The target is a cyclase/dehydrase from Chloroflexota.

Target sequence: MEFTHAFVVDAPLAAVAAFHRDTSALRQLTPPPIVARLHQFEPLGEGSEARFTLWFGPLPVRWHAVHSDVSPAGFTDTQLHGPLKSWRHQHRFIPLNARQTRVEDHITYEHDGGPRGLLSRMLFNRLGLLYLFTARKILTRRHVARLMAAEQRNWPV

Starting binder: DEDGITVTFTIDENGNLVVSQSLNEDSEPFARAIYIYDPEKDILVQIMLDEDGEPIMITIIDLEDGEPTGLYIIDEEDIEEFLANQ

Here is the predicted structure of the unmutated complex.
Amino acid sequence: MEFTHAFVVDAPLAAVAAFHRDTSALRQLTPPPIVARLHQFEPLGEGSEARFTLWFGPLPVRWHAVHSDVSPAGFTDTQLHGPLKSWRHQHRFIPLNARQTRVEDHITYEHDGGPRGLLSRMLFNRLGLLYLFTARKILTRRHVARLMAAEQRNWPV
Amino acid sequence: DEDGITVTFTIDENGNLVVSQSLNEDSEPFARAIYIYDPEKDILVQIMLDEDGEPIMITIIDLEDGEPTGLYIIDEEDIEEFLANQ
Repeated sequence: MEFTHAFVVDAPLAAVAAFHRDTSALRQLTPPPIVARLHQFEPLGEGSEARFTLWFGPLPVRWHAVHSDVSPAGFTDTQLHGPLKSWRHQHRFIPLNARQTRVEDHITYEHDGGPRGLLSRMLFNRLGLLYLFTARKILTRRHVARLMAAEQRNWPV
Repeated sequence: DEDGITVTFTIDENGNLVVSQSLNEDSEPFARAIYIYDPEKDILVQIMLDEDGEPIMITIIDLEDGEPTGLYIIDEEDIEEFLANQ
């Protein structure tokens, strides 16, 4: 199964990439009512790992991910252990000009059979992903704008 | 909590979620939403708010036996027009 999403941020590539490298980004980009609890986050780098729990109300969903293809222009996060049979999420940051960056998300995923697959289909379906990534668009734009305002004289183009 | 983040949920007398709020370590809100359930149409309306309490996204969720069957999102740019027509 595939899901794609794209949007433009009024910010240079460096600001967009810096925001996504911050470990708090997952927490800040997780929209209500979902709460992200971070357990172990290595600095973003080739082969770096992250362990966290997504709380869908009272329902905990544990996730263990590894990063690959890490560069200033993106990274890939792959589920090593979690709610789905497979999950691969490619992040791409494409500079449109000195002041604007296109953020692209490409997800390939599969659900397990049985009760685990039923749960993952309820939580990680096309409607849920549309909600999640539309919210991430708005939150990304707002948080990156806040980051730039706080450090405006320190952000080279 | 260990990250300095506080999460609160407000429930009405019928057990329905009506507000969710996440606060950073400075007690500033960064993830806040209002929930309005219409039992006649079986629709849940979620309104995400910014730190000043202004709407930034509205999600209309069609339900069937508590399961989402449809979703319509009003983006930040369209909120003022949408609210004027309610």

All structures and effects described here are predictions from a structural model, plausible but not verified by measurement.

## Design 1

With p.Tyr35Phe/p.Asp75Glu, predicted binding is essentially unchanged. Binder Tyr35 only grazes target Pro32 and Pro33, whereas phenylalanine rests against Pro33. In a binder loop, Glu75 keeps the aspartate's salt bridge to target Lys137 and also reaches Thr134 and Ile138. The added contacts bring no clear benefit, so the starting binder remains the working design.

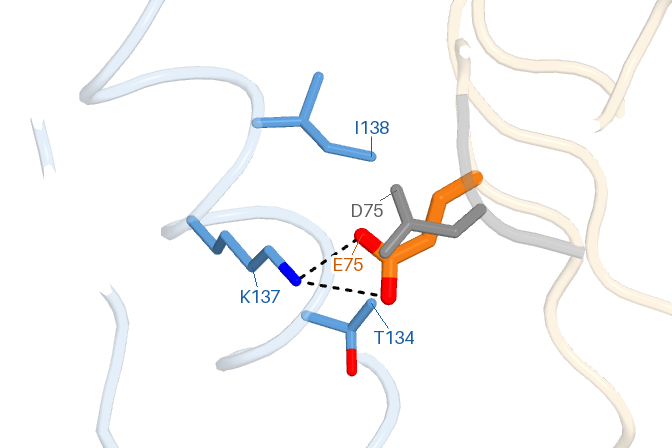
The p.Asp75Glu replacement beside target Thr134, Lys137 and Ile138, with the old side chain in gray, the new one in orange and target residues in blue. These views use one predicted model apiece and draw its polar contacts as dashes; a bond that most other predictions lack is treated as absent in the text.

## Design 2

Computed binding goes down sharply with p.Val7Ile/p.Met57Val. In the working design, Val7 in the first strand meets target Val35, and Met57 in the fifth lies across Tyr131, Thr134, Ala135 and Ile138 of a target helix. The variant cannot be placed reliably. A short, branched valine may lack methionine's reach, though the larger residue at position 7 could also be responsible.

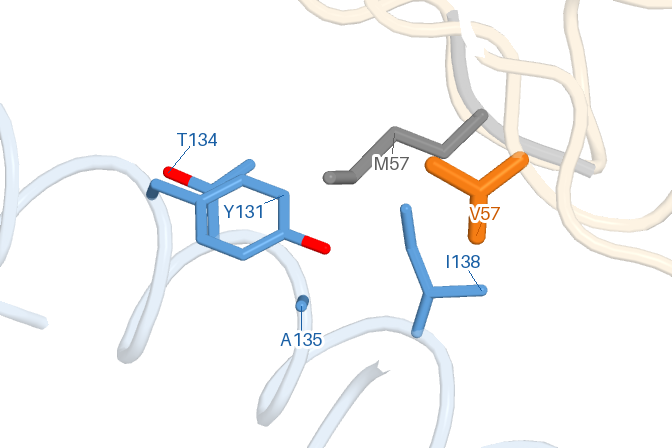
The p.Met57Val replacement with target Tyr131, Thr134, Ala135 and Ile138.

## Design 3

The replacement p.Asp1Tyr is predicted to weaken binding. At the binder's N-terminus, Asp1 lies against target Arg37 and forms a salt bridge with it. Tyrosine trades that charge for a bulky ring, and either change might matter. The modelled complex is too uncertain to show what the ring does.

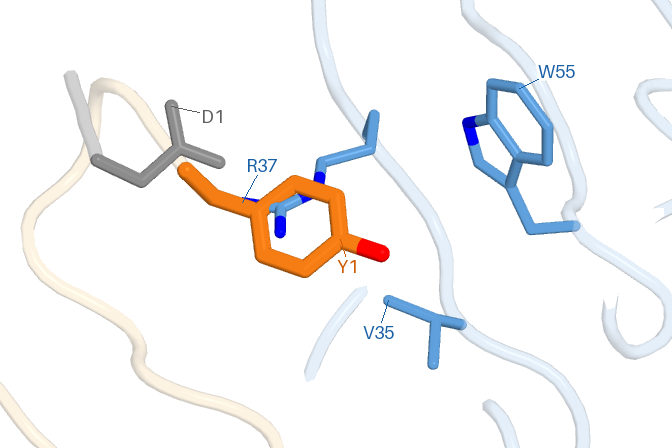
The p.Asp1Tyr variant laid onto the earlier design's pose, with target Val35, Arg37 and Trp55.

## Design 4

For p.Ala31Phe/p.Glu76Arg, the predicted effect is strongly negative. Binder Ala31, in the third strand, sits against target Pro32, and Glu76, in the binder's helix, pairs with target Arg142. No dependable arrangement emerges for the variant. Phenylalanine might crowd the proline and arginine might repel Arg142, but this design cannot separate the two.

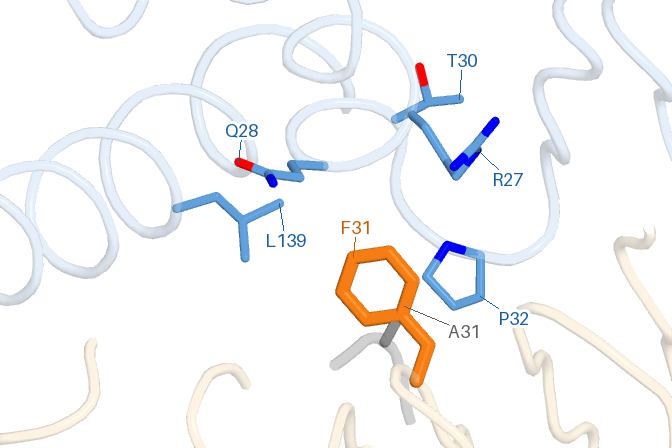
The p.Ala31Phe replacement with target Arg27, Gln28, Thr30, Pro32 and Leu139.

## Design 5

A large predicted loss follows p.Met48Trp/p.Met57Ile. Binder Met48, in the fourth strand, fits between target Pro31 and Pro32 on one side and Ala135 and Leu139 on the other, while Met57 covers the adjoining helix surface. The variant's position on the target is unresolved. Flexible methionines may follow this surface better than a rigid ring or a branched chain. Both designs with a branched residue at 57 fare badly, although each has a second replacement.

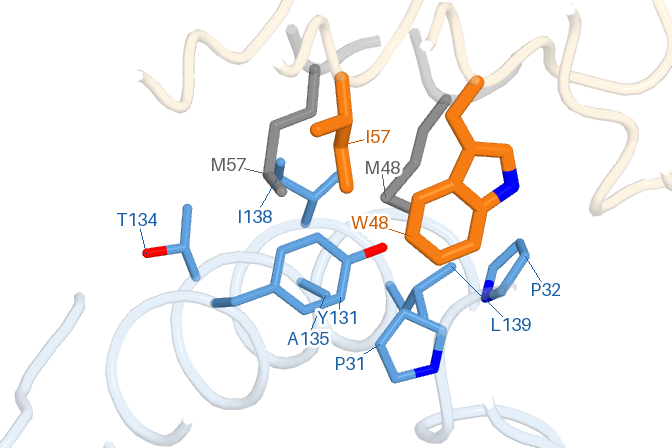
The p.Met48Trp/p.Met57Ile replacements with target Pro31, Pro32, Tyr131, Thr134, Ala135, Ile138 and Leu139.

## Design 6

Predicted binding is reduced by p.Asp3Gln/p.Ile73Thr. Binder Asp3, in the N-terminal loop, forms a salt bridge with target Arg27, and Ile73, in the sixth strand, touches target Leu130 and Thr134. Glutamine removes a charge and threonine offers less nonpolar surface. Either could be costly, and the variant yields no trustworthy contacts to decide between them.

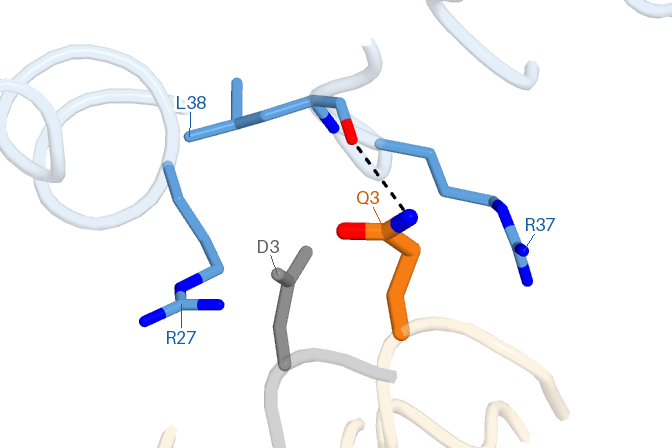
The p.Asp3Gln replacement with target Arg27, Arg37 and Leu38.

## Design 7

With p.Asp50Ala/p.Ile56Val, computed binding goes down. Binder Ala50, in the fourth strand, still touches target Arg142 but cannot make the aspartate's salt bridge. Val56, in the fifth, keeps the isoleucine's contacts with target Ile138 and Arg142. Elsewhere, binder Leu71 loses touch with target Leu127. The missing charge pair is a plausible cause, though the smaller side chain at 56 may contribute.

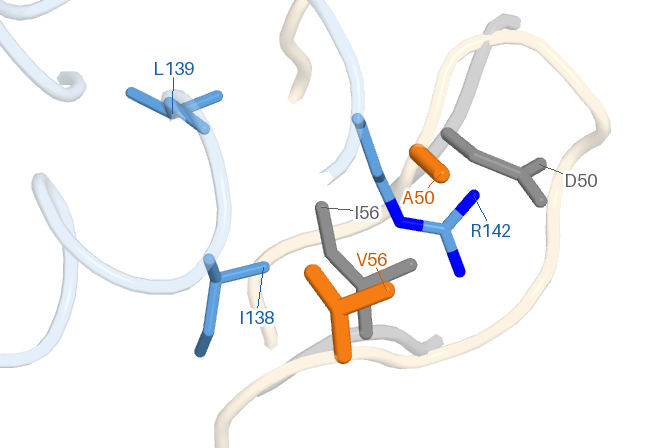
The p.Asp50Ala/p.Ile56Val replacements with target Ile138, Leu139 and Arg142.

## Design 8

The predicted effect of p.Asp3Ser is negative. The binder's salt bridge to target Arg27 gives way to a backbone hydrogen bond, and target Pro32 gains contact with binder Gln21 while losing Met48. This lone replacement suggests that an acid suits position 3 better than a neutral polar residue, which also fits the glutamine in design 6.

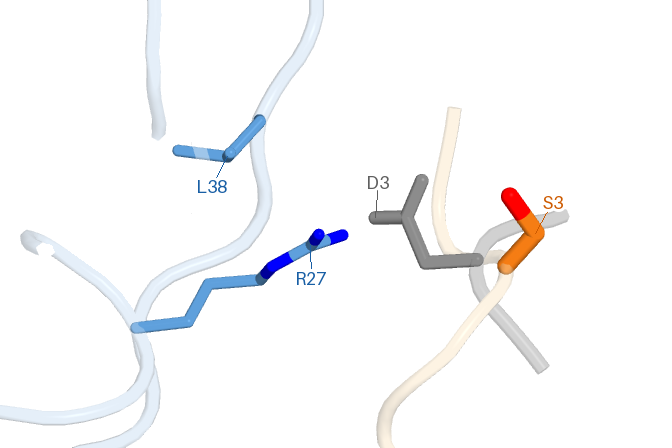
The p.Asp3Ser replacement with target Arg27 and Leu38.

## Design 9

Predicted binding is improved by p.Glu2Asp/p.Gln46Arg. Binder position 2 makes no lasting contact with the target as either acid. In the fourth strand, Gln46 hydrogen-bonds to target Tyr131 and the backbone of Pro32. Arginine gives up those bonds, but stays against Tyr131 and reaches Pro33. Its long side chain may suit these ring surfaces, although neither replacement is tested alone. Both enter the working design.

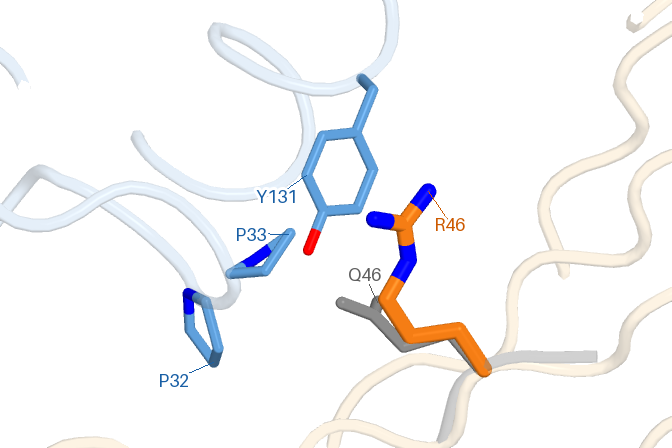
The p.Gln46Arg replacement with target Pro32, Pro33 and Tyr131.

## Design 10

The pair p.Ile5Tyr/p.Val7Trp is predicted to weaken binding greatly. Binder Ile5, just before the first strand, lies against target Arg27, and Val7 against target Val35. The model finds no convincing placement for the variant. Two aromatic rings may be too bulky for this edge of the interface, but their separate effects are unknown.

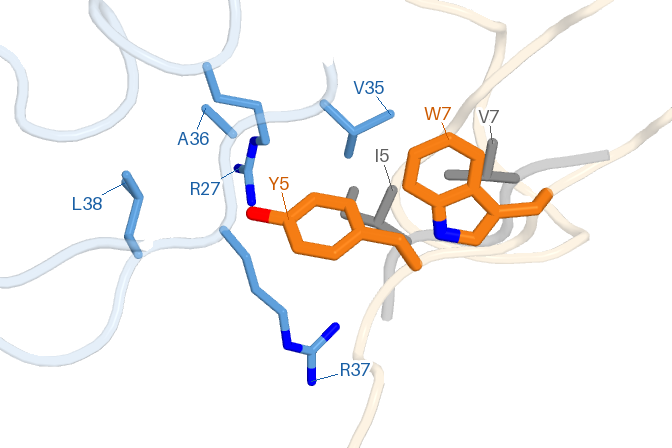
The p.Ile5Tyr/p.Val7Trp variant laid onto the earlier design's pose, with target Arg27, Val35, Ala36, Arg37 and Leu38.

## Design 11

Computed binding goes up with p.Arg32Lys. Both side chains, in the binder's third strand, are positive and only brush target Pro32, so local contacts do not explain the result. Elsewhere, binder Glu25 gains a salt bridge to target Arg27 and binder Tyr35 settles against Pro33, suggesting an indirect effect. Lys32 joins the working design.

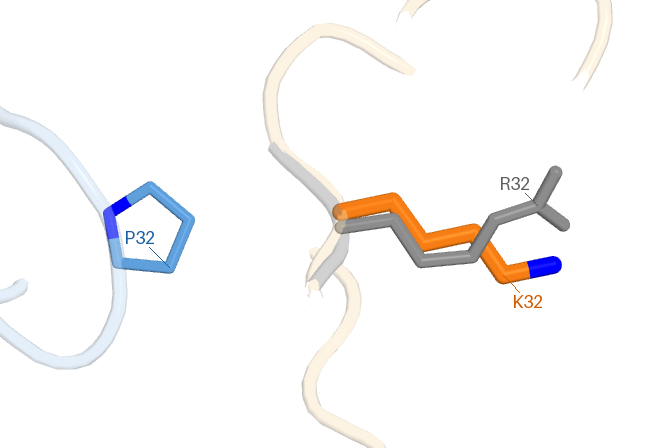
The p.Arg32Lys replacement with target Pro32.

## Design 12

The combination p.Asp1Gln/p.Ser22Ala gives a predicted gain. By this stage binder Asp1 no longer holds a steady contact, and glutamine only skims target Arg37. Position 22, in the second strand, grazes target Val35 as either serine or alanine. Binder Ala31 and Tyr35 lose their contacts with target Pro32 and Pro33, respectively. These changes leave the gain unexplained. Both replacements are carried forward.

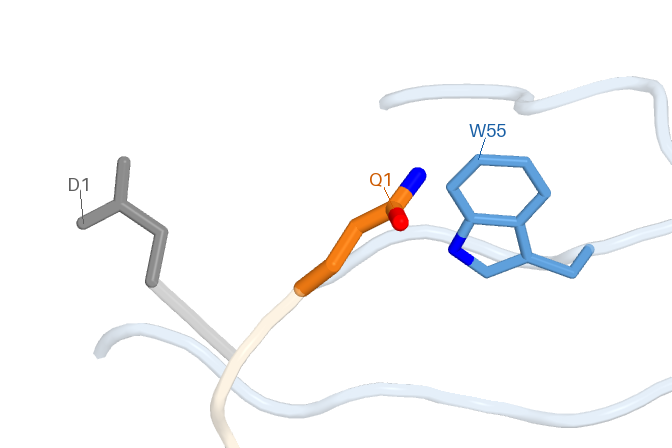
The p.Asp1Gln replacement with target Trp55, the old binder laid onto the new pose.

## Design 13

Predicted binding is greatly reduced with p.Ile56Asp/p.Ile73Phe. Binder Ile56 lies against target Ile138 and Arg142, and Ile73 against Leu130 and Thr134. The variant's docking is too uncertain to interpret. Aspartate could in principle pair with Arg142, but it would put a charge beside nonpolar Ile138, and phenylalanine may be too large for position 73.

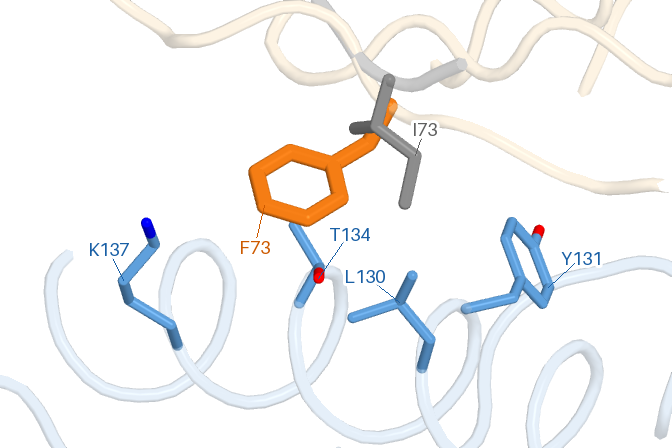
The p.Ile73Phe replacement laid onto the earlier design's pose, with target Leu130, Tyr131, Thr134 and Lys137.

## Design 14

With p.Phe9Glu/p.Glu76Asp, computed binding stays about level. Binder Phe9, in the first strand, touches target Gly57, a contact that glutamate does not keep. The shorter Asp76 retains the contact with target Ile138 but loses the salt bridge to Arg142, while binder Ala31 returns to target Pro32. Neither lost contact appears essential, unless other changes compensate. The working design is kept.

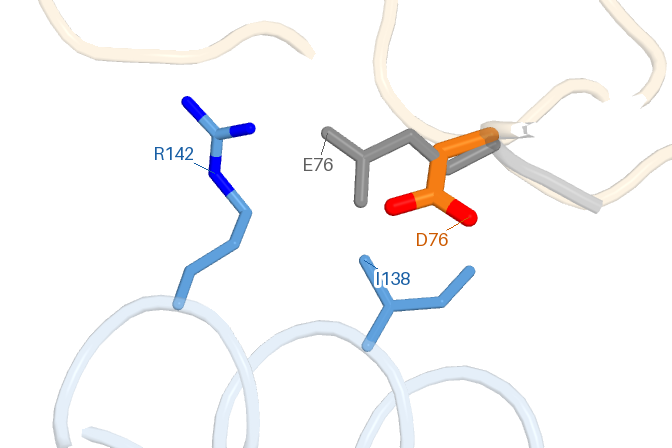
The p.Glu76Asp replacement with target Ile138 and Arg142.

## Design 15

Computed binding falls steeply with p.Ala33Phe/p.Arg46His. In the binder's third strand, Ala33 touches target Pro32, and phenylalanine reaches Pro31 too. His46 lies against target Tyr131 and hydrogen-bonds to it, but lacks arginine's contact with Pro33.

The binder also moves on the target. Target Arg27 loses binder Glu25 and Phe30, gaining a salt bridge with Asp3 and a backbone hydrogen bond with Ile5, which leaves Arg37. The ring at 33 may push the binder out of place, though histidine could share the blame.

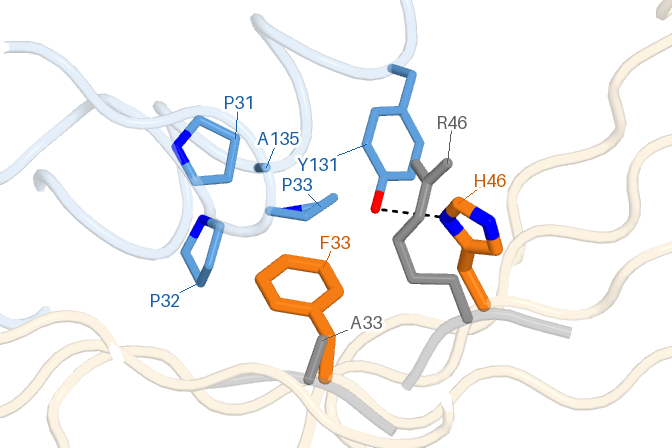
The p.Ala33Phe/p.Arg46His replacements with target Pro31, Pro32, Pro33, Tyr131 and Ala135.

## Design 16

On its own, p.Glu76Arg brings a predicted loss. Binder Glu76 touches target Ile138 and pairs with Arg142, whereas arginine puts a like charge near Arg142. New salt bridges from binder Asp2 to target Arg37 and from Glu51 to Arg142 do not compensate, and binder Met48 loses target Ala135. Since design 14 tolerates losing the bridge at 76, repulsion seems the likelier cause.

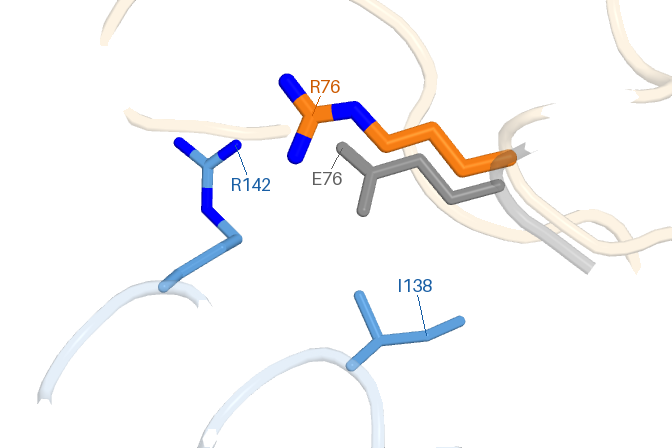
The p.Glu76Arg replacement with target Ile138 and Arg142.

## Design 17

The replacement p.Ala22His is predicted to weaken binding substantially. Binder Ala22 only just reaches target Val35, while histidine presses against both Val35 and Pro32. Binder Ala31 and Ile73 gain contacts with target Pro32 and Tyr131, respectively, but the Glu25 bridge to target Arg27 and the Thr59 contact with Tyr131 disappear. Serine and alanine both fit here, so the larger ring probably disturbs how the binder sits.

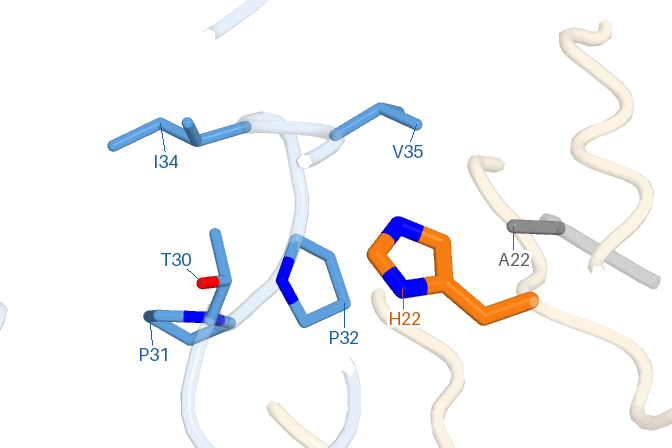
The p.Ala22His replacement with target Thr30, Pro31, Pro32, Ile34 and Val35.

## What the predictions favor

Design 12 is the best overall, carrying p.Asp1Gln/p.Glu2Asp/p.Ser22Ala/p.Arg32Lys/p.Gln46Arg. Its predicted binding is far better than the starting binder's, and its interface is modelled with confidence.

Final binder: QDDGITVTFTIDENGNLVVSQALNEDSEPFAKAIYIYDPEKDILVRIMLDEDGEPIMITIIDLEDGEPTGLYIIDEEDIEEFLANQ

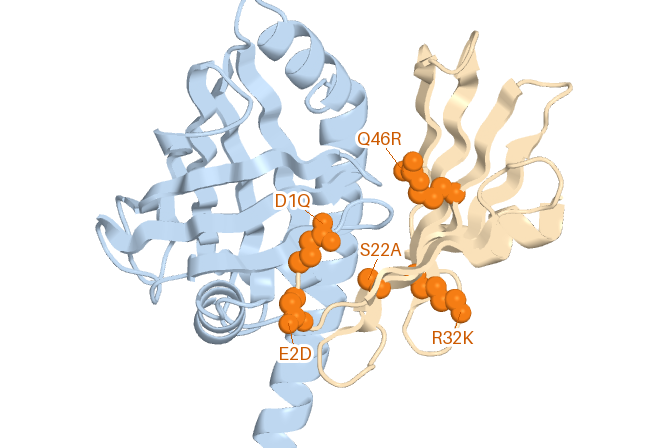
The whole final complex, with the target in pale blue, the binder in pale orange and side chains that differ from the start as orange spheres.

The predictions favor a nonpolar center on the binder's strands. Flexible Met48 and Met57 cover target Pro31, Pro32 and the helix face from Tyr131 to Leu139, with Ile56, Thr59, Leu71 and Ile73 extending the coverage. Long Arg46 spans target Pro33 and Tyr131, while compact Ile5 and Val7 meet the target's arginines at 27 and 37 and its Val35. Small side chains suit binder position 22, and probably 31 and 33. Lysine is preferred to arginine at 32.

Around this center, acids answer the target's positive charges: binder Asp3 pairs with Arg37 in the final complex, Glu25 with Arg27, Asp50 and Glu76 with Arg142, Glu51 with Arg146, and Asp75 with Lys137.

Single replacements argue against tyrosine at binder position 1, serine at 3, histidine at 22 and arginine at 76. Paired replacements argue more tentatively against aromatic bulk at 5, 7, 31, 33, 48 and 73, branching at 57, and loss of the acid at 50 or the nonpolar side chain at 56. Overall, the predictions favor close fit and complementary charge over larger side chains that merely add contacts.